User: The target is a DUF4145 domain-containing protein, with this sequence: MSSGTIFPCIWPEYPQPKRFDYLPPEVSIAMNDAEEARCGRTPNRLVRGAYRTVIDVATQHVFAENLDAFKQGTNPTQSLNNRIDLLAAQRFLTPSLRDWAHGIRFITNEDVHTSNDVSAEEVTEIAEFTDMLLQYLFELPGRVKQAKETAEQKRKPLKII

The starting design is a 63-residue minibinder: MEELKKELMKYFVEEVAENIDDEEDKELLIQRLKEQGPTSIRAFIDFLYEFLKEYFDKKAEEN

What site does it cover?

Advisor: A mostly helical surface. The binder's first helix lies along target Leu97, Trp100, Phe129, Met132 and Tyr136, while its third follows a target stretch from Asp131 to Arg155 that mixes charged and nonpolar side chains. All structures and binding effects here are computed, not measured, and would need testing in the laboratory.

User: With the starting design as the reference, what does Glu15Ala + Leu52Glu do?

Advisor: It is expected to reduce affinity. Binder Glu15 rests against target Leu140, which alanine only grazes. Position 52 trades target Val144 for Ala147, and placing a charge beside these nonpolar residues may be costly.

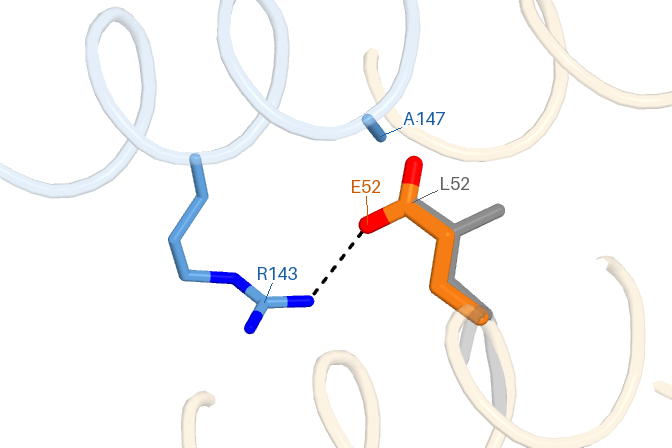
Leu52Glu near target Arg143 and Ala147, with the old binder overlaid on the new pose, the old side chain gray, the new orange and target residues blue. These views use one predicted model apiece and draw its polar contacts as dashes; some don't hold up in repeat predictions, and the text doesn't count them.

User: What about Asp46Glu + Leu52Phe?

Advisor: This pair is also expected to reduce affinity. In the reference, binder Asp46 forms a salt bridge with target Arg143, and binder Leu52 meets target Val144. The variant cannot be placed reliably, so its contacts offer no explanation.

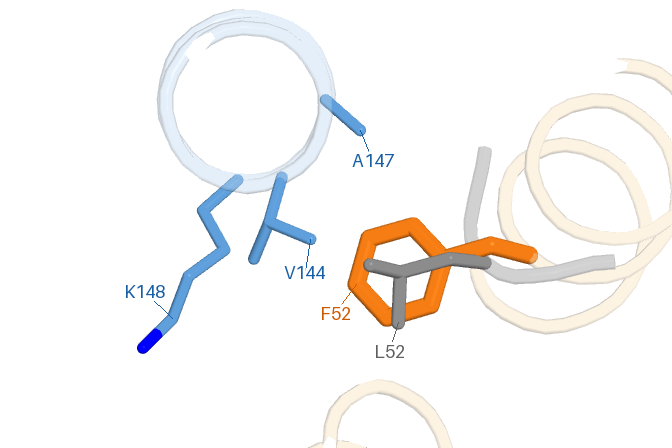
Leu52Phe with target Val144, Ala147 and Lys148.

User: And Arg42Leu?

Advisor: Reduced affinity is expected. The arginine makes salt bridges with target Asp131 and Glu139 and a hydrogen bond to the backbone of target Arg19. Leucine merely brushes target Gln135, suggesting that this acidic patch suits a long, positive side chain.

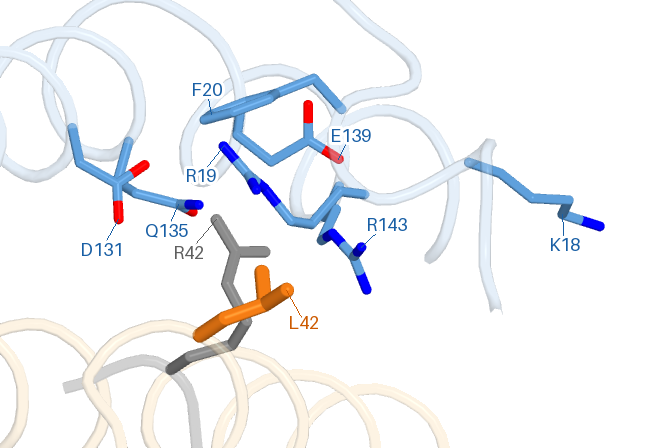
Arg42Leu with target Arg19, Asp131, Gln135 and Glu139.

User: How does Leu4Phe + Glu7Lys fare?

Advisor: It is expected to reduce affinity. Binder Leu4 nestles among target Ser96, Leu97, Trp100, Phe129 and Met132, whereas phenylalanine reaches only Asp99 and Trp100. Lysine loses the glutamate's hydrogen bonds to target Thr94 and Ser96. Either loss could be responsible.

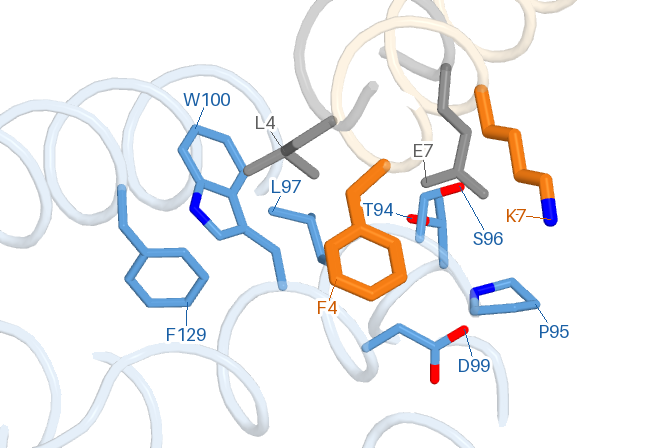
Leu4Phe + Glu7Lys with target Thr94, Ser96, Asp99 and Trp100.

User: What happens with Lys53Leu + Glu61Ala?

Advisor: This variant is expected to enhance affinity and becomes the reference. Leucine settles against target Ala147, which lysine hardly reaches, plausibly a better match for that methyl group. Binder position 61 has no lasting target contact either way, though its contribution cannot be separated out.

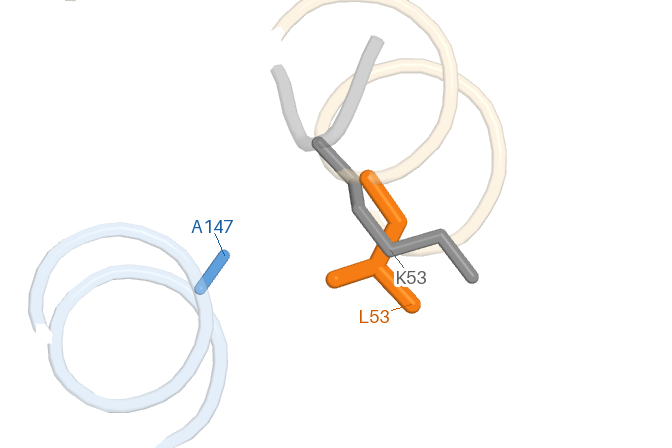
Lys53Leu beside target Ala147.

User: What about Ile45Tyr + Asn63Trp?

Advisor: Together they are expected to reduce affinity. Binder Ile45 touches target Gln135, Leu140 and Arg143, but tyrosine keeps only Arg143, perhaps because its ring fits poorly. At the binder's tail, asparagine skims target Arg155, and tryptophan finds no stable partner.

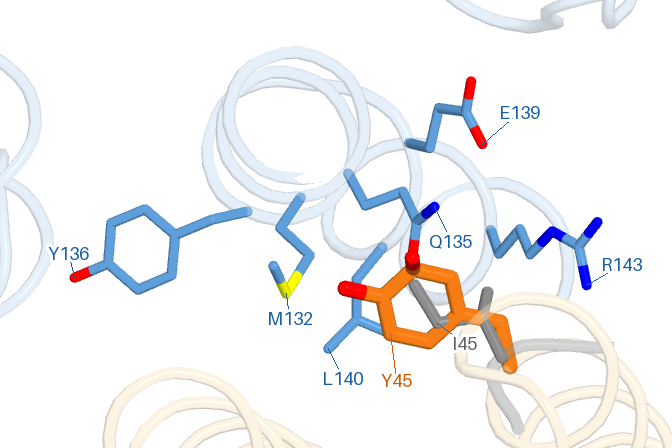
Ile45Tyr with target Gln135, Leu140 and Arg143.

User: And Phe12Met?

Advisor: It is expected to enhance affinity greatly, and it joins the reference. Both side chains contact target Gln135, Tyr136 and Leu140. Nearby in the first helix, binder Glu7 gains a hydrogen bond to the backbone of target Ser96, and binder Tyr11 now meets target Pro95. Flexible methionine may let the helix seat better than the rigid ring does.

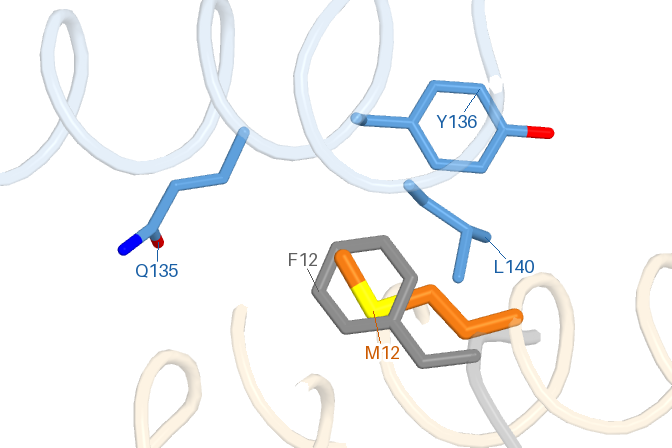
Phe12Met with target Gln135, Tyr136 and Leu140.

User: What does Met1Phe + Leu4Ala do?

Advisor: A large reduction in affinity is expected. At the binder's tip, phenylalanine loses methionine's contacts with target Glu125 and Phe129. Alanine retains only target Trp100, probably leaving leucine's hydrophobic pocket underfilled.

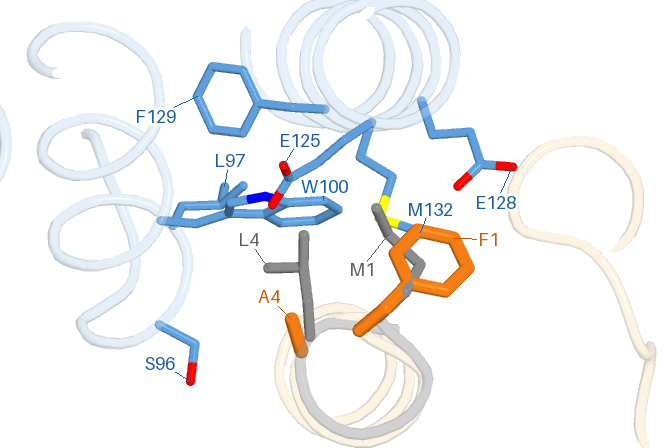
Met1Phe + Leu4Ala with target Leu97, Trp100, Glu125 and Phe129.

User: And Leu4Tyr alone?

Advisor: That is expected to reduce affinity sharply. Tyrosine touches only target Trp100, and binder Met1 loses target Phe129 and Met132 as well. The bulky, polar-tipped ring seems unable to fit where leucine does, and may dislodge its neighbour.

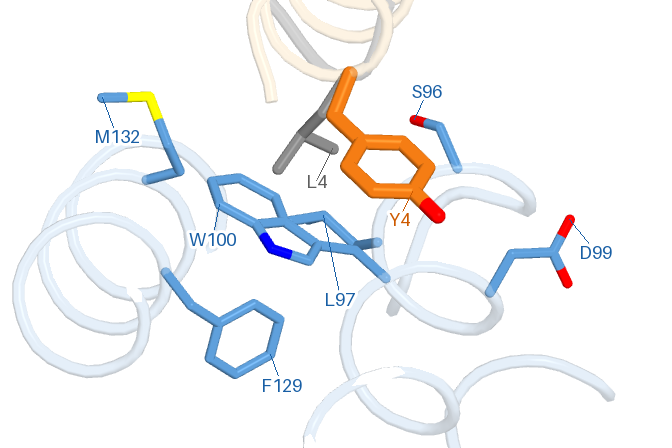
Leu4Tyr with target Leu97, Trp100, Phe129 and Met132.

User: How about Met1Ile + Met12Leu?

Advisor: The pair is expected to reduce affinity greatly. Binder position 1 loses target Glu125, position 12 loses target Gln135, and the salt bridge from binder Arg42 to target Glu139 disappears. Both substitutions stay hydrophobic, so their branched shape may be the difficulty.

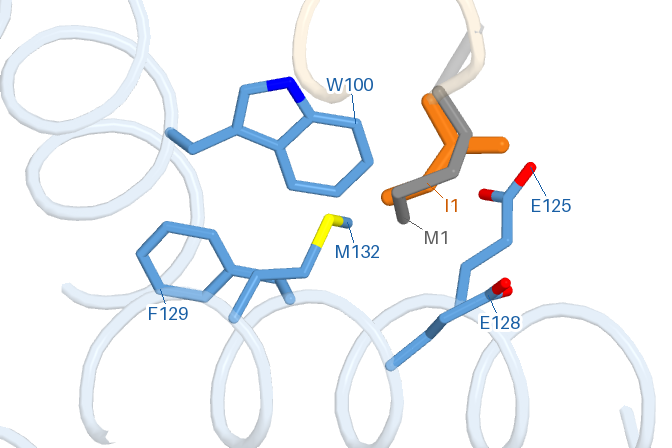
Met1Ile with target Trp100, Glu125, Phe129 and Met132.

User: What does Ile45Phe do?

Advisor: Much reduced affinity is expected. The ring keeps isoleucine's contacts with target Glu139, Leu140 and Arg143 but drops Gln135. Binder Ile41 also loses that glutamine, and binder Arg42 leaves target Phe20. As with tyrosine, aromatic bulk may not fit here.

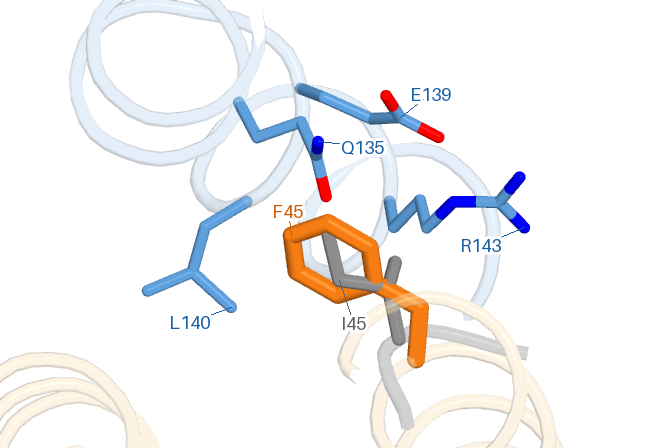
Ile45Phe with target Gln135, Glu139, Leu140 and Arg143.

User: And Met1Gln + Leu4Trp?

Advisor: This variant is expected to reduce affinity. Polar glutamine holds none of methionine's target contacts. Tryptophan reaches target Trp100 and Met132 but misses Ser96, Leu97 and Phe129, again suggesting that rings suit this pocket less than leucine.

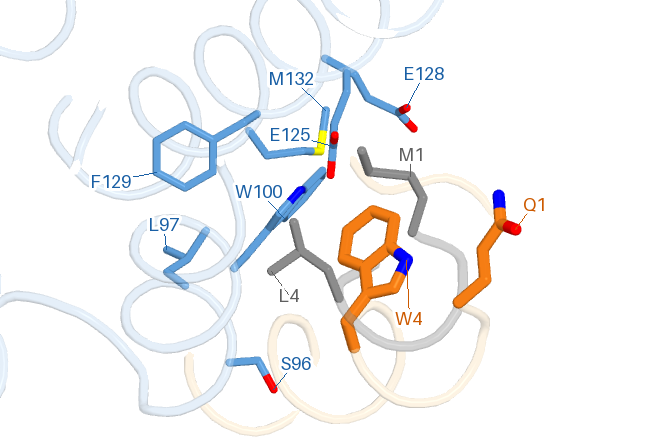
Met1Gln + Leu4Trp with target Leu97, Trp100, Phe129 and Met132.

User: What about Asn19Leu + Phe56Ile?

Advisor: Affinity is expected to stay about the same, so the reference stands. Binder position 19 exchanges a hydrogen bond to target Lys148 for nonpolar contact with target Val144. Position 56 keeps target Ala147 and Ala151 while losing Lys148. Gains and losses may cancel.

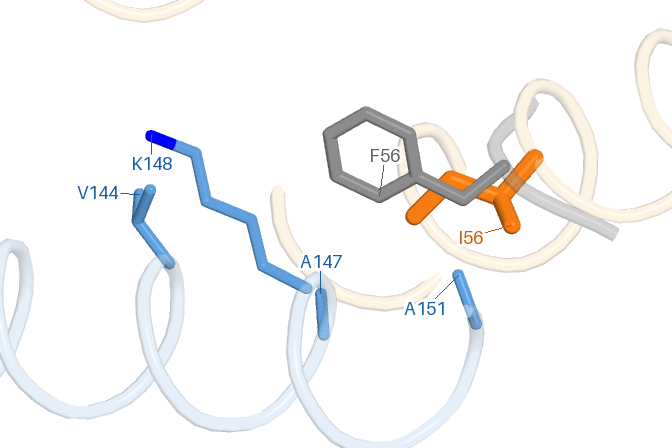
Phe56Ile with target Ala147, Lys148 and Ala151.

User: And Ala60Lys?

Advisor: It is expected to leave affinity essentially unchanged and is not kept. Both residues lie against target Arg155. The variant adds a backbone hydrogen bond there, apparently worth little so near the binder's end.

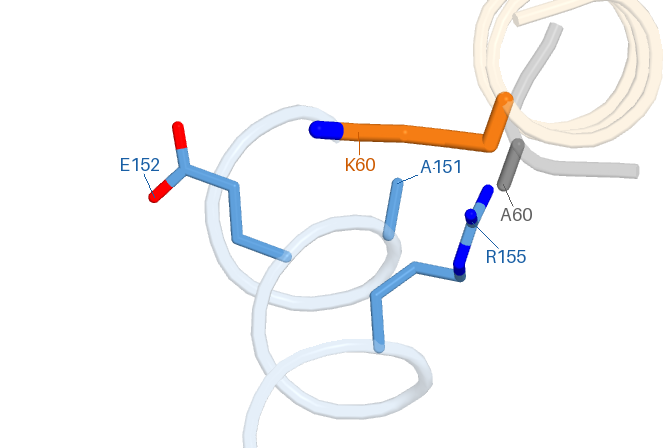
Ala60Lys with target Ala151, Glu152 and Arg155.

User: How does Glu7Lys + Asn63Gln fare?

Advisor: It is expected to reduce affinity markedly. Lysine still touches target Ser96 but gives up the hydrogen bonds to it and to target Thr94, and binder Met1 and Leu4 both lose target Phe129. Position 63 sheds only a faint contact with target Arg155, so position 7 is the likelier cause.

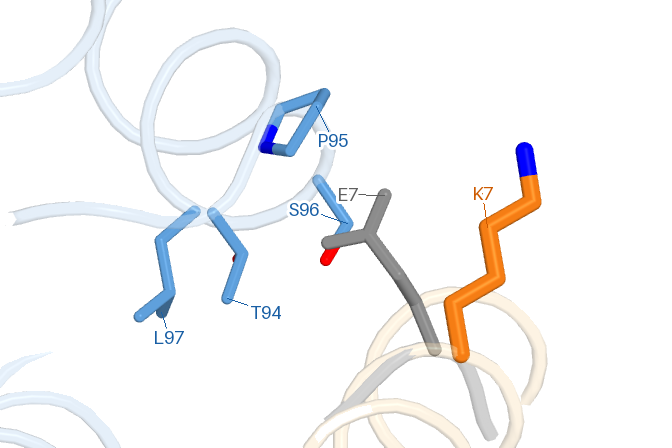
Glu7Lys with target Thr94, Pro95 and Ser96.

User: What happens with Lys5Arg + Met12Tyr?

Advisor: Affinity is expected to fall steeply. Arginine adds a salt bridge to target Glu128 and firmer contact with Met132, but tyrosine loses target Gln135. The links to target Pro95 and the Ser96 backbone that arrived with binder Met12 also vanish, consistent with a ring at position 12 unsettling the helix.

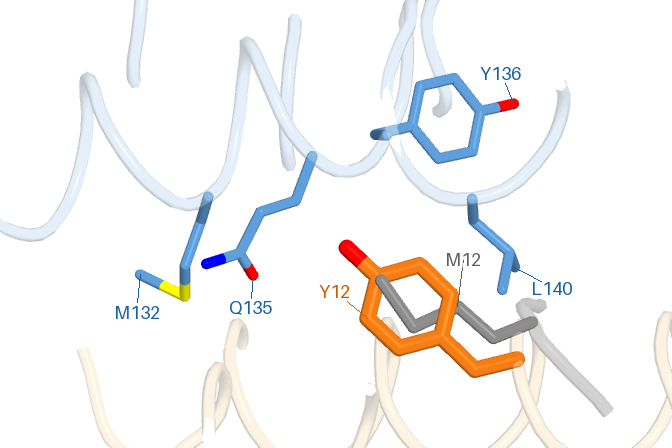
Met12Tyr with target Gln135, Tyr136 and Leu140.

User: What about Leu33Ala + Asp57Ile?

Advisor: These are expected to enhance affinity, and both enter the reference. Isoleucine gives up aspartate's salt bridge with target Lys154 but still lies against that residue and adds target Ala151. Nonpolar contact may be worth more here than the charge pair. Binder position 33, in the second helix, has no persistent target contact before or after, yet could contribute indirectly.

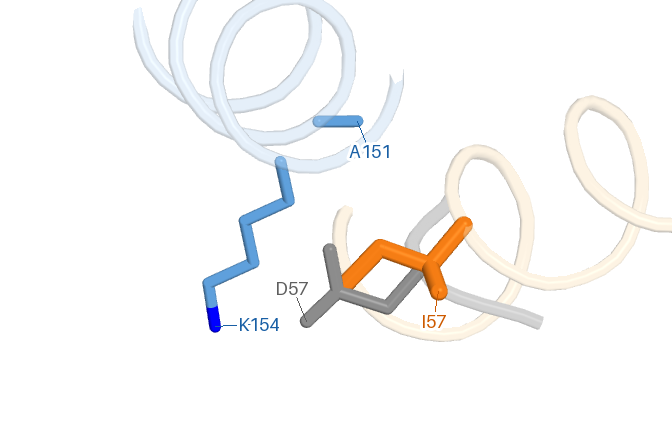
Asp57Ile with target Ala151 and Lys154.

User: And Glu7Asp?

Advisor: Little change in affinity is expected, and the reference keeps glutamate. The shorter aspartate still hydrogen-bonds to target Ser96, though no longer to its backbone or to target Thr94. An acidic group reaching that serine may be enough.

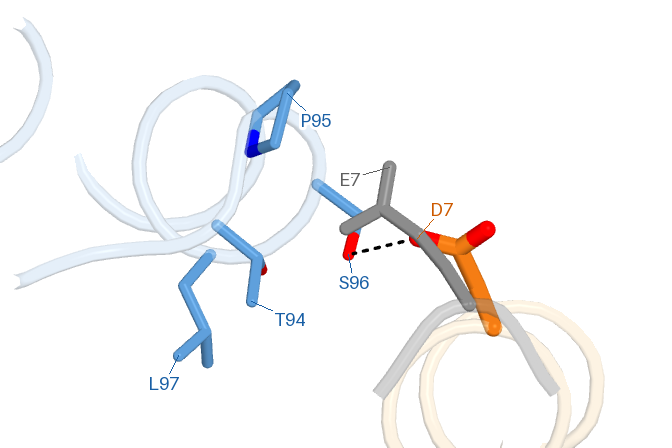
Glu7Asp with target Thr94 and Ser96.

User: What does Met1Leu + Leu53Met do?

Advisor: It is expected to reduce affinity, so neither substitution is kept. Binder position 1 swaps target Met132 for Phe129. Position 53 retains target Thr150 and Ala151 but loses Ala147. Either change might loosen the fit.

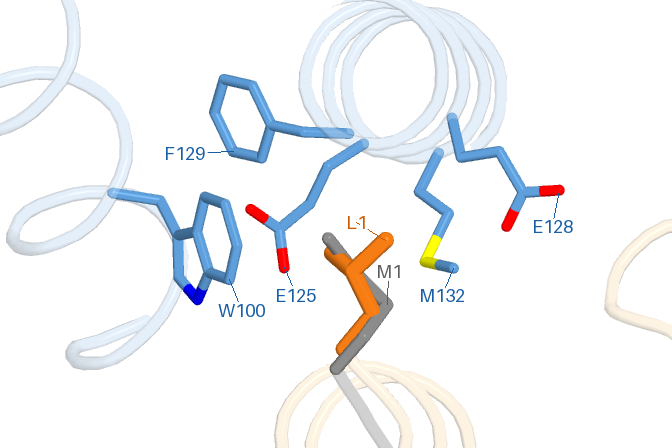
Met1Leu with target Trp100, Phe129 and Met132.

User: Which design comes out best overall?

Advisor: The one carrying Phe12Met + Leu33Ala + Lys53Leu + Asp57Ile + Glu61Ala. Together these are expected to enhance affinity greatly over the start, and the interface is modelled with confidence.

Its sequence is: MEELKKELMKYMVEEVAENIDDEEDKELLIQRAKEQGPTSIRAFIDFLYEFLLEYFIKKAAEN

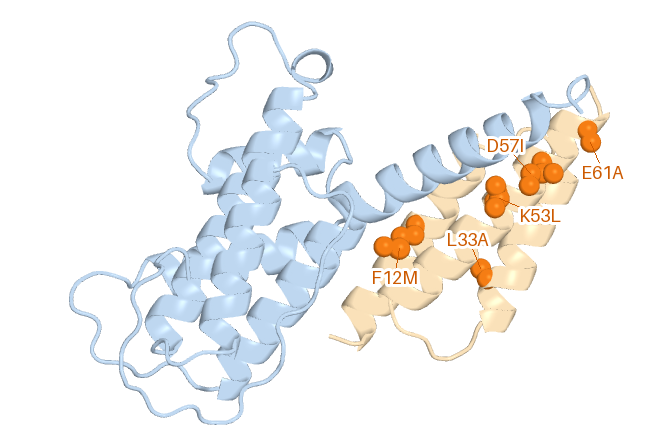
The whole final complex, with the target pale blue, the binder pale orange and side chains that differ from the start as orange spheres.

User: What does this target want from a binder?

Advisor: Along the binder's first helix and tip, the predictions favor nonaromatic hydrophobic side chains at positions 1, 4 and 12: Met1 and Leu4 around target Trp100 and Met132, and flexible Met12 against target Tyr136 and Leu140. They also favor an acidic residue at binder position 7 to hydrogen-bond with target Ser96.

In the third helix, they favor binder Arg42 facing target Asp131, and binder Ile45 beside target Gln135 and Leu140. Aliphatic residues at binder positions 53 and 57 appear to suit target Ala147 and Ala151, although that evidence, like that for position 1, comes from paired substitutions.

The predictions argue against aromatic rings at binder positions 4, 12 and 45 and against leucine at 42. Less directly, they disfavor alanine at 4, lysine at 7, leucine at 12, glutamate at 52 and replacing Met1. At this site, matching the shape seems to matter more than adding bulk.